# A helical minibinder against a bacterial DUF488 protein

The starting design was a 65-residue minibinder whose three helices lay against a bacterial DUF488 domain-containing protein.

Target sequence: MNVFTIGFSQKSAEQFFKLLTENKVKKLIDIRLNNKSQLAGFANAKHLPYFLKLHNIEYEYKLELAPSKELLNGYKDKTISWEGYIKVYNKLLIDRNVLNDISIDDLDSIVLLCSEPTAEQCHRRLLSEYLAKYFNNITIKHL

Starting design: NILNARQENEAKEMLRRILMTEDPPGMARLIDYLKRRYGMTPRQVGFLLARLTDRVMEEERRAAQ

Folding the sequences together gives this model.
Amino acid sequence: MNVFTIGFSQKSAEQFFKLLTENKVKKLIDIRLNNKSQLAGFANAKHLPYFLKLHNIEYEYKLELAPSKELLNGYKDKTISWEGYIKVYNKLLIDRNVLNDISIDDLDSIVLLCSEPTAEQCHRRLLSEYLAKYFNNITIKHL
Amino acid sequence: NILNARQENEAKEMLRRILMTEDPPGMARLIDYLKRRYGMTPRQVGFLLARLTDRVMEEERRAAQ
Repeated sequence: MNVFTIGFSQKSAEQFFKLLTENKVKKLIDIRLNNKSQLAGFANAKHLPYFLKLHNIEYEYKLELAPSKELLNGYKDKTISWEGYIKVYNKLLIDRNVLNDISIDDLDSIVLLCSEPTAEQCHRRLLSEYLAKYFNNITIKHL
Repeated sequence: NILNARQENEAKEMLRRILMTEDPPGMARLIDYLKRRYGMTPRQVGFLLARLTDRVMEEERRAAQ
């Protein structure tokens, strides 16, 4: 089954929704710590669900999958390295027991949303890899 | 195209107000308006509003320079 990740930065709105519809995404899971920035435009959580509904895509916000404020700020101001970020974020997933509420049937054709233009240094990649470790037959695709 | 240039610009300015004031009830009303007034499908509305969002955000970014 396919699990996708996507970021909205450096994507046009047309590109963003085309990627979701072409890959037949069924549900977008928003994993951002801050999801209502006016600068996010179409990705502002106040408006994004209406755009998604027009494409028959479900929206869910899961704050427990976001980095903590301390972790996010520490990485942005460079007091925490990417290697340190990985360790802290993965520990948050364990401490929050995030797998307890997830079944394999919940994962088919979902997309994990954050802001970063690529998944390389983003918690969406770390989360997708964490899910693929514990659930069999997951294919990860970064959009 | 379902909308002419004047109609599209009107929709863009309605969308600009909604985005800049963060008005979810306004977004719902705009979507309903486009469907009923112009017979647009949800998919047509979705891609129109996506295209218009890109134009609004570009124009706002330029105005803020």

The binder's first helix and following loop met target Gln38, Asn44, Lys46 and His47, and its second helix rested on target Tyr50 and its neighbours. The third ran from target Leu54 past Ala13 and Glu14 to Gly41. All structures and outcomes here were computed, not measured.

Each trial introduced substitutions into the parent sequence, meaning the best binder so far. Target residues are labelled as such; all others belong to the binder.

## The third helix and the first loop

Trial 1, Gly46Glu/Phe47Asp, replaced a glycine that grazed target Leu54 and His55 and a phenylalanine lying against target Lys18 and His55. The variant greatly underperformed in silico and could not be placed reliably on the target. Crowding or poorly accommodated negative charge may have been responsible.

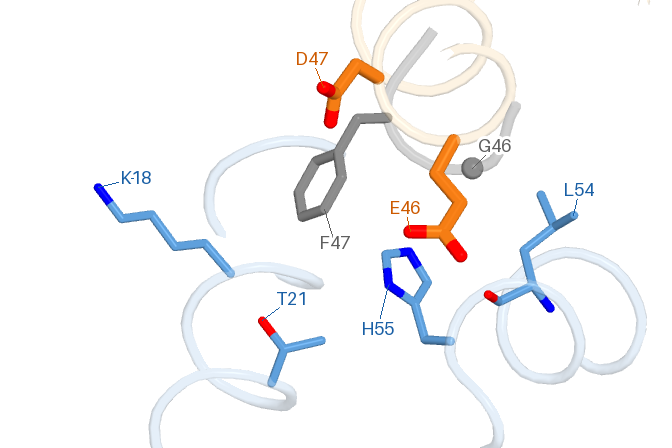
Gly46Glu/Phe47Asp near target Lys18, Leu54 and His55, with old side chains gray, new ones orange and target residues blue. Throughout, dashed lines are the polar contacts of just the one model drawn; the discussion ignores those that don't recur across predictions.

In trial 2, Ala28Arg/Asp54Gly, the alanine had touched target Tyr50, while the aspartate had hydrogen-bonded to the backbone of target Ala13 and Glu14. Predicted affinity decreased sharply, and no dependable pose emerged. Backbone amides at the start of a helix are good partners for a carboxylate, so losing Asp54 was a plausible cause, as was arginine's bulk.

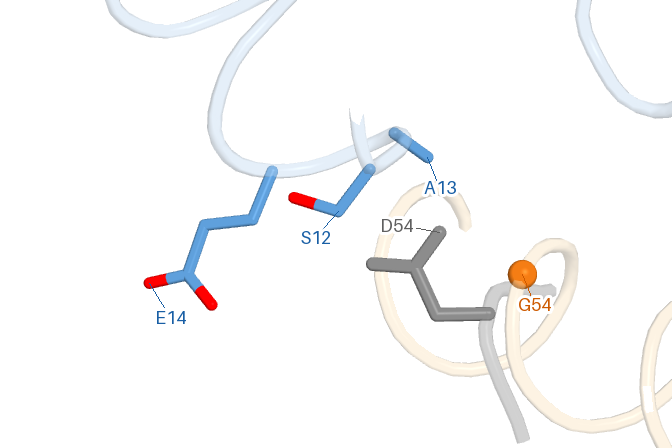
Asp54Gly beside target Ser12, Ala13 and Glu14.

Trial 3, Glu22Asp/Pro42Asn, shortened a loop residue that bonded to target Asn44 and Lys46, and replaced a proline against target Leu54. Predicted binding was improved, and both substitutions were kept. Asp22 preserved the hydrogen bond and salt bridge and added a hydrogen bond to target Gln38, while Asn42 still touched target Leu54. Either the added bond or proline's removal could have helped.

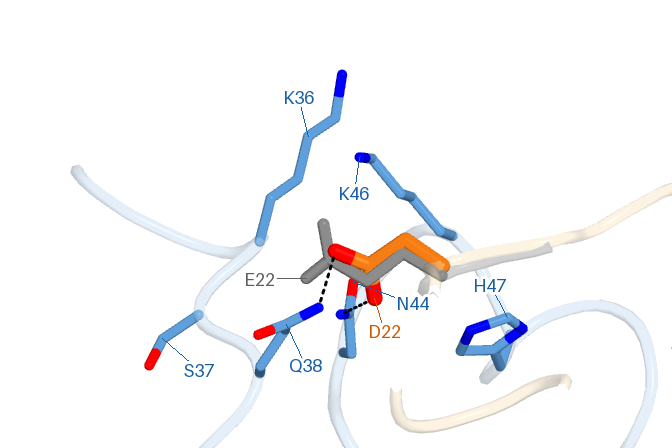
Glu22Asp among target Gln38, Asn44 and Lys46.

Trial 4, Val45Ile/Phe47Ala, enlarged a valine on target Leu54 and trimmed a phenylalanine that by now lacked a steady partner. The pair outperformed the parent sequence in silico and was carried forward. Ile45 stayed on target Leu54, perhaps covering it better, although Ala47 found no stable contact and Pro24 left target Tyr50.

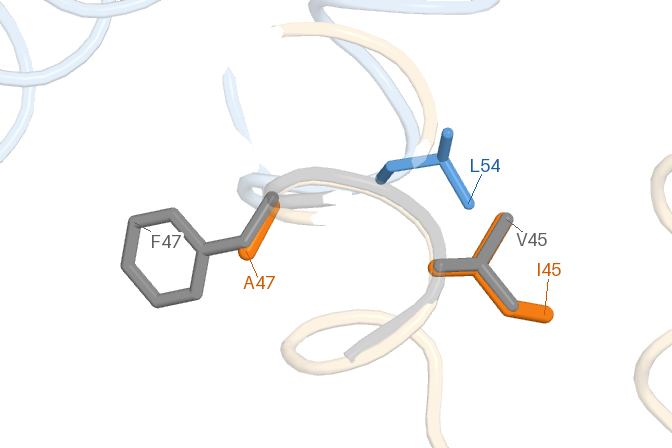
Val45Ile/Phe47Ala with target Leu54.

## Along the target's loop and helices

Trial 5, Asp22Glu/Asn42Ser, revisited the aspartate bonded to target Gln38, Asn44 and Lys46 and the asparagine on target Leu54. Predicted binding was essentially unchanged, so the parent sequence stayed. Ser42 kept its contact, but the bonds from residues 20 and 22 to target Gln38 disappeared, suggesting that they mattered little.

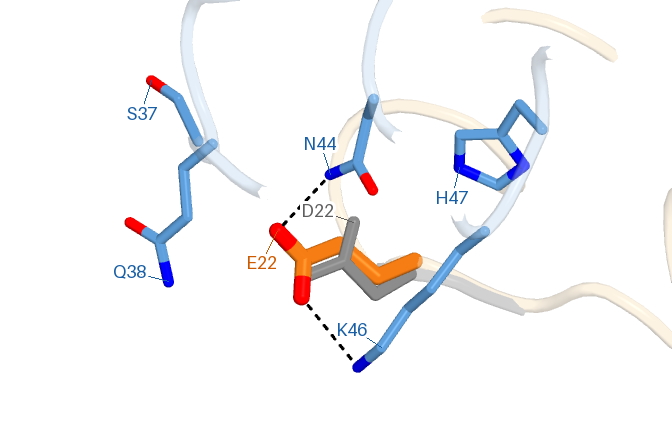
Asp22Glu near target Gln38, Asn44 and Lys46.

In trial 6, Ile18Asn/Met57Thr, the isoleucine had brushed target His47 and the methionine had lain on target Leu39 and Gly41. The pair was predicted to be tolerated but was not adopted. Asn18 remained marginal and Thr57 had no steady contact, so neither position appeared to need a large hydrophobic group.

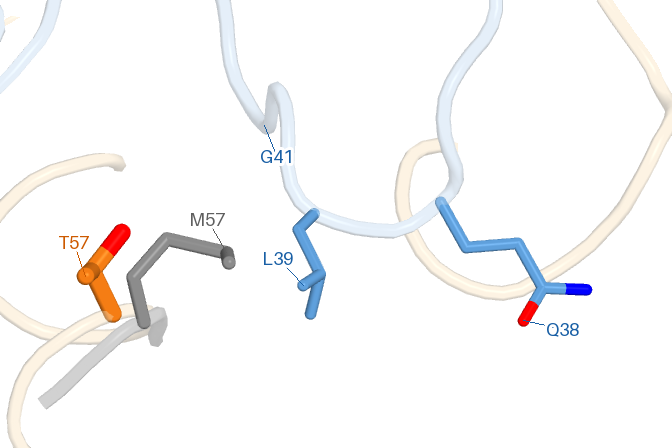
Met57Thr beside target Gln38, Leu39 and Gly41.

Trial 7, Gly46Asn/Asp54Thr, changed the glycine near target Leu54 and His55 and the aspartate bonded to target Ala13 and Glu14. It was predicted to be severely damaging, and no reliable pose was found. Threonine lacks aspartate's charge and reach, and asparagine may have crowded a close approach between helices.

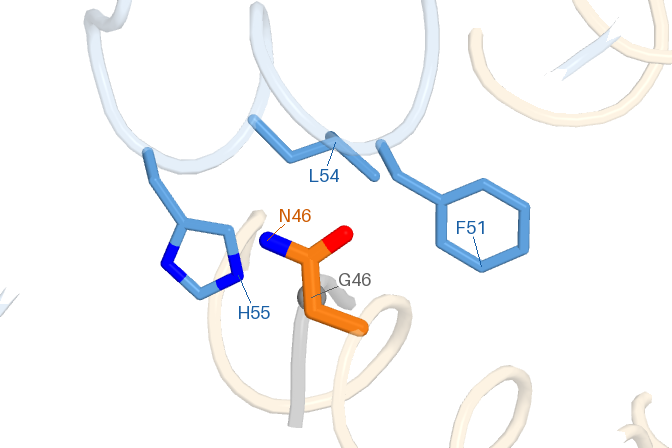
Gly46Asn laid onto the parent sequence's pose, with target Phe51, Leu54 and His55.

Trial 8, Asp22Gln/Asp54Gly, removed the carboxylates facing target Lys46 and the backbone of target Ala13 and Glu14. Predicted binding was greatly reduced. Gln22 still hydrogen-bonded to target Asn44 but formed no salt bridge, and Gly54 had no steady partner. Both losses may have contributed.

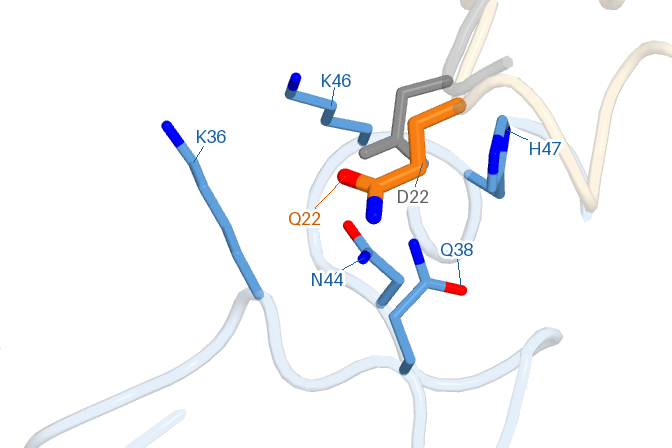
Asp22Gln among target Gln38, Asn44 and Lys46.

## Around the aromatic patch

Trial 9, Leu19Ile/Asn42Asp, altered residues resting on target His47 and Leu54, respectively. Predicted affinity decreased. Asp42 kept its contact, whereas Ile19 only skimmed target Gln38, Gly41 and His47. Branching nearer the backbone may have spoiled the fit, though the new charge could also have mattered.

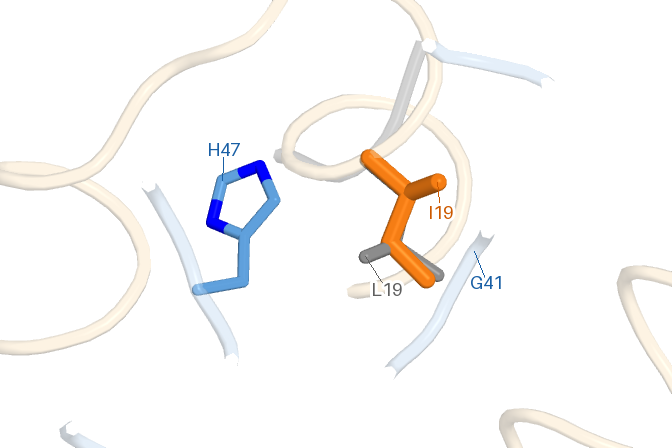
Leu19Ile beside target Gly41 and His47.

In trial 10, Ile18Val/Ala50Val, the isoleucine had scarcely reached target His47, and the alanine had sat on target Ala13 and Glu14. The pair was predicted to boost binding and entered the parent sequence. Val18 stayed peripheral, but Val50 extended to target Phe17 and Phe51, probably filling hydrophobic space that alanine had left open. Leu19 gained target Gly41 and Thr53 gained target Ala13, while Asp22 let go of target Gln38 and Asn44.

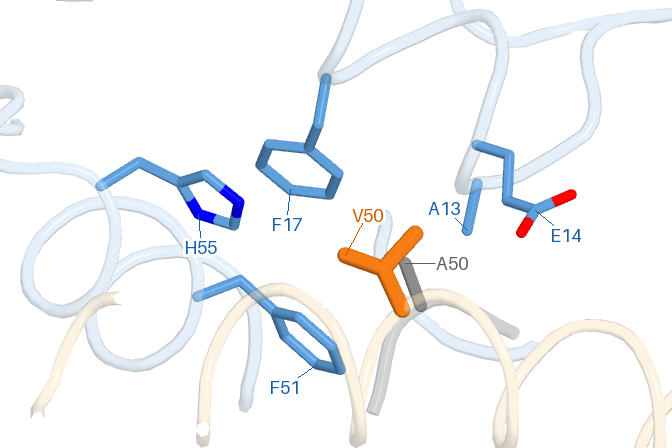
Ala50Val among target Ala13, Glu14, Phe17 and Phe51.

Trial 11, Leu19Phe/Asp54His, put rings in place of the leucine on target Gly41 and His47 and the aspartate on target Ser12, Ala13 and Glu14. It underperformed by a wide margin in silico. Phe19 reached target Phe51, but Val50 lost that contact and His54 held no steady partner. The new packing apparently could not offset these losses.

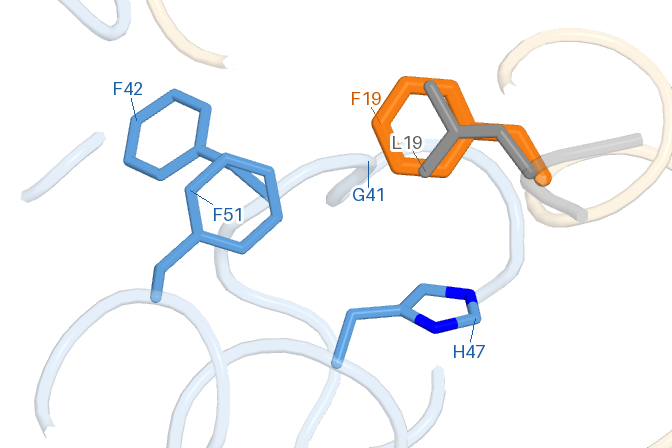
Leu19Phe with target Gly41, His47 and Phe51.

Trial 12, Arg43Leu/Gly46Asn, replaced two residues at the edge of target Leu54, the glycine also grazing target His55. Predicted affinity decreased steeply. Leu43 made no lasting contact, while Asn46 lay against both target residues and hydrogen-bonded to the histidine. These contacts did not explain the result, though a side chain at position 46 may have strained the fit.

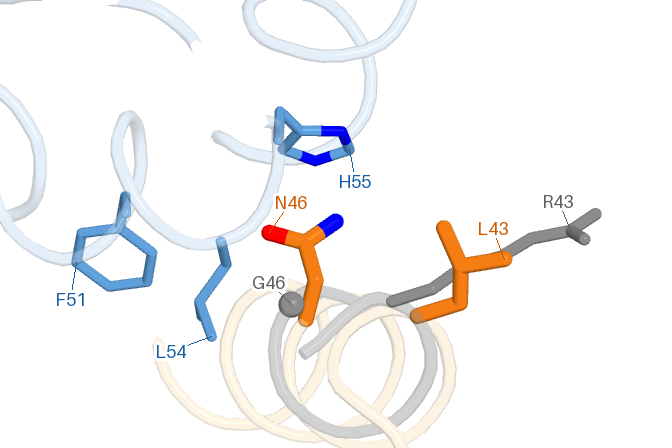
Arg43Leu/Gly46Asn near target Phe51, Leu54 and His55.

In trial 13, Leu49Tyr/Met57Leu, the leucine had lightly touched target Phe51 and Leu54, and the methionine had rested on target Ala40. The pair was predicted to diminish binding greatly and gave no trustworthy pose. Since position 57 had accepted threonine, the bulkier, more polar Tyr49 was the likelier cause.

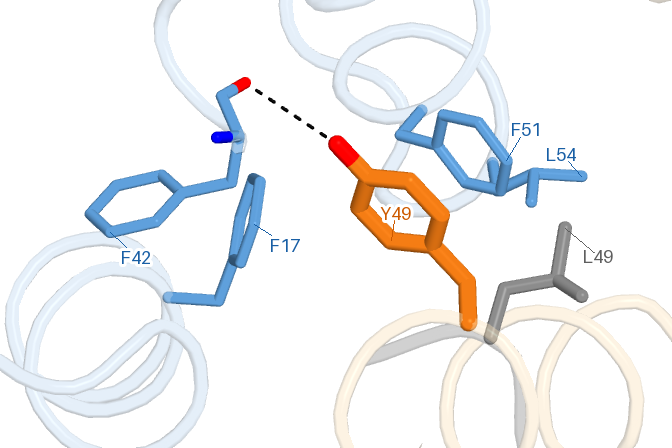
Leu49Tyr among target Phe17, Phe42, Phe51 and Leu54.

Trial 14, Leu19Gly/Arg43His, removed the side chain on target Gly41 and His47 and exchanged an arginine bordering target Leu54. Predicted binding was reduced. His43 remained marginal and Gly19 only brushed target His47, pointing to lost leucine packing as the probable cost.

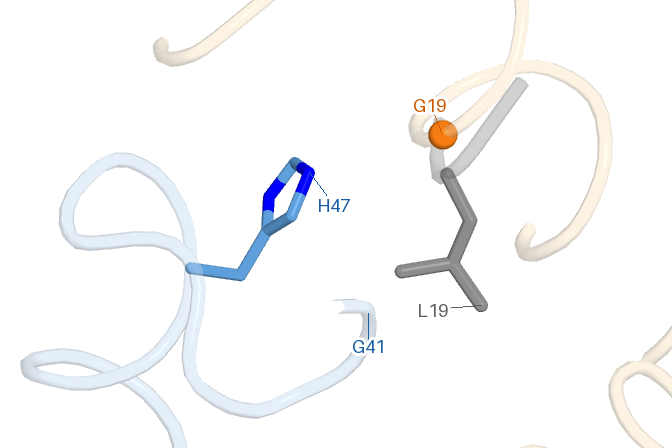
Leu19Gly beside target Gly41 and His47.

Trial 15, Asn42Tyr/Val50Ile, enlarged the asparagine on target Leu54 and the valine against target Ala13, Glu14, Phe17 and Phe51. The variant underperformed in silico. Tyr42 kept its partner, while Ile50 traded target Phe51 for His55. Isoleucine may have been too large for the space, although an effect of the tyrosine could not be excluded.

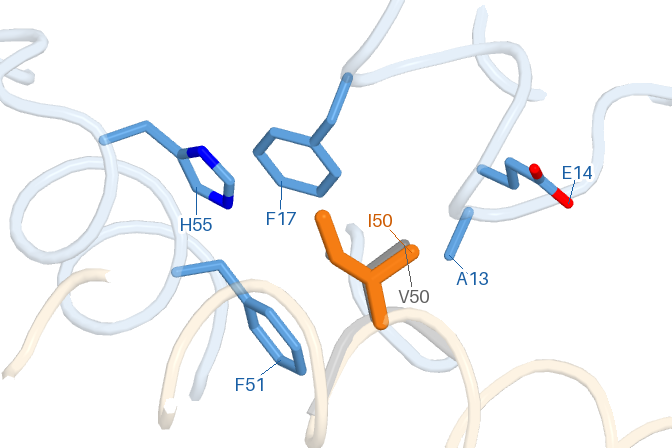
Val50Ile among target Phe17, Phe51 and His55.

## The polar flanks

In trial 16, Ala28Met/Asp54His, the alanine had met target Tyr50 and the aspartate had bonded to target Ala13 and Glu14. The pair was predicted to be highly damaging. With no dependable pose the cause stayed uncertain, but the result matched earlier losses of Asp54.

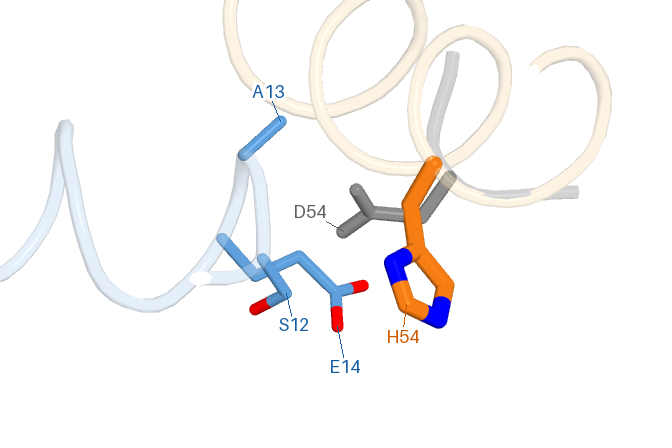
Asp54His beside target Ser12, Ala13 and Glu14.

Trial 17, Leu19Gln/Asp22Leu, changed the leucine on target Gly41 and His47 and an aspartate now only grazing target Lys46. Predicted affinity decreased. Gln19 retained only target Gly41, and Leu22 made glancing contacts with polar residues. Each substitution plausibly mismatched its surroundings.

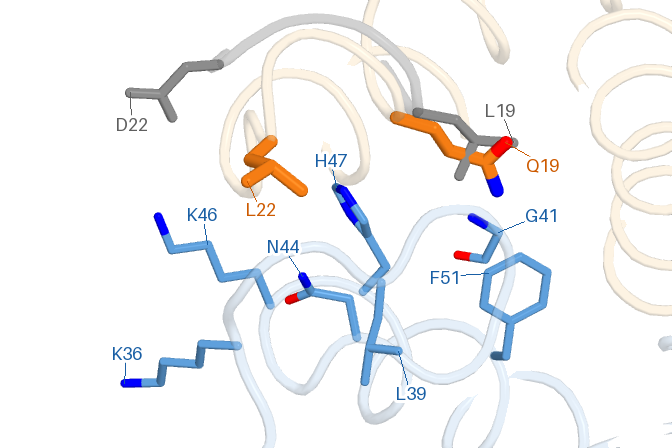
Leu19Gln/Asp22Leu near target Gly41, Asn44, Lys46 and His47.

Trial 18, Asn42Gln/Asp54Glu, added a methylene to the asparagine on target Leu54 and to the aspartate bonded to target Ala13 and Glu14. Predicted binding was sharply reduced. Yet Glu54 kept the backbone bonds and added one to target Ser12, and Gln42 gained bonds to target Lys53 and Asn56. Elsewhere, Leu19 left target Gly41 and Met57 left target Ala40, so the longer side chains may have displaced the binder.

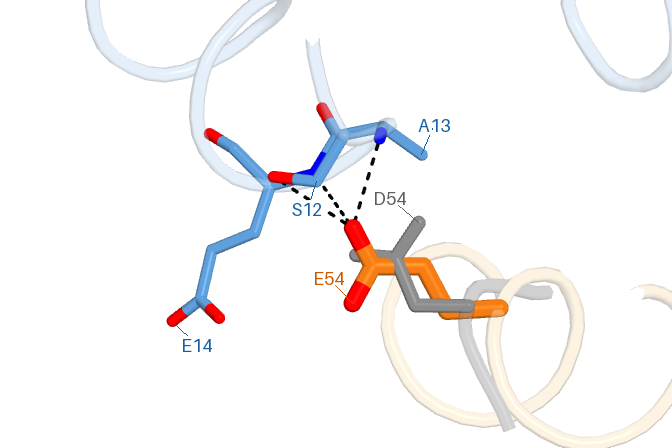
Asp54Glu beside target Ser12, Ala13 and Glu14.

## The whole interface

The best design came from trial 10 and carried Ile18Val/Glu22Asp/Pro42Asn/Val45Ile/Phe47Ala/Ala50Val. It far outperformed the starting design in silico, with a confidently predicted interface.

Final design: NILNARQENEAKEMLRRVLMTDDPPGMARLIDYLKRRYGMTNRQIGALLVRLTDRVMEEERRAAQ

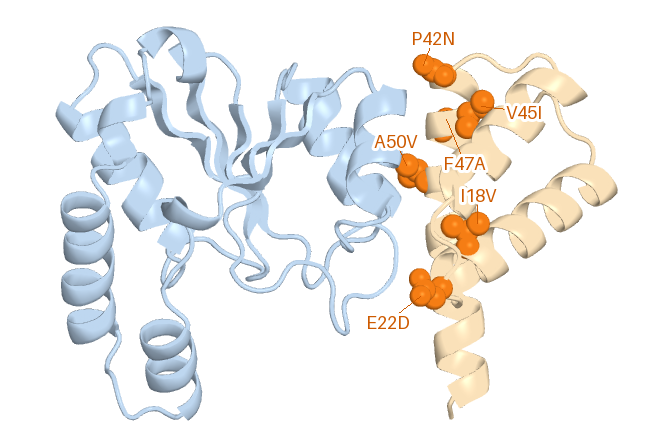
The final complex, with the target pale blue, the binder pale orange and side chains differing from the start as orange spheres.

The predictions favored a hydrophobic core of moderate-sized side chains: Leu19 on target Gly41 and His47, Met27 on target His47, Tyr50 and Phe51, Ala28 and Ile31 on target Tyr50, Ile45 on target Leu54, and Val50 against target Phe17 and Phe51. Beside it, they favored the short carboxylate of Asp54 on the backbone of target Ala13 and Glu14. Positions 18, 22, 42 and 57 allowed some variation.

The predictions argued against replacing Asp54, even with glutamate, or adding a side chain at Gly46, since every such variant fared far worse. Replacing Leu19, enlarging Val50 and placing tyrosine at position 49 also looked unfavorable. Because substitutions always came in pairs, these preferences remained inferences, strongest where a pattern recurred with different partners.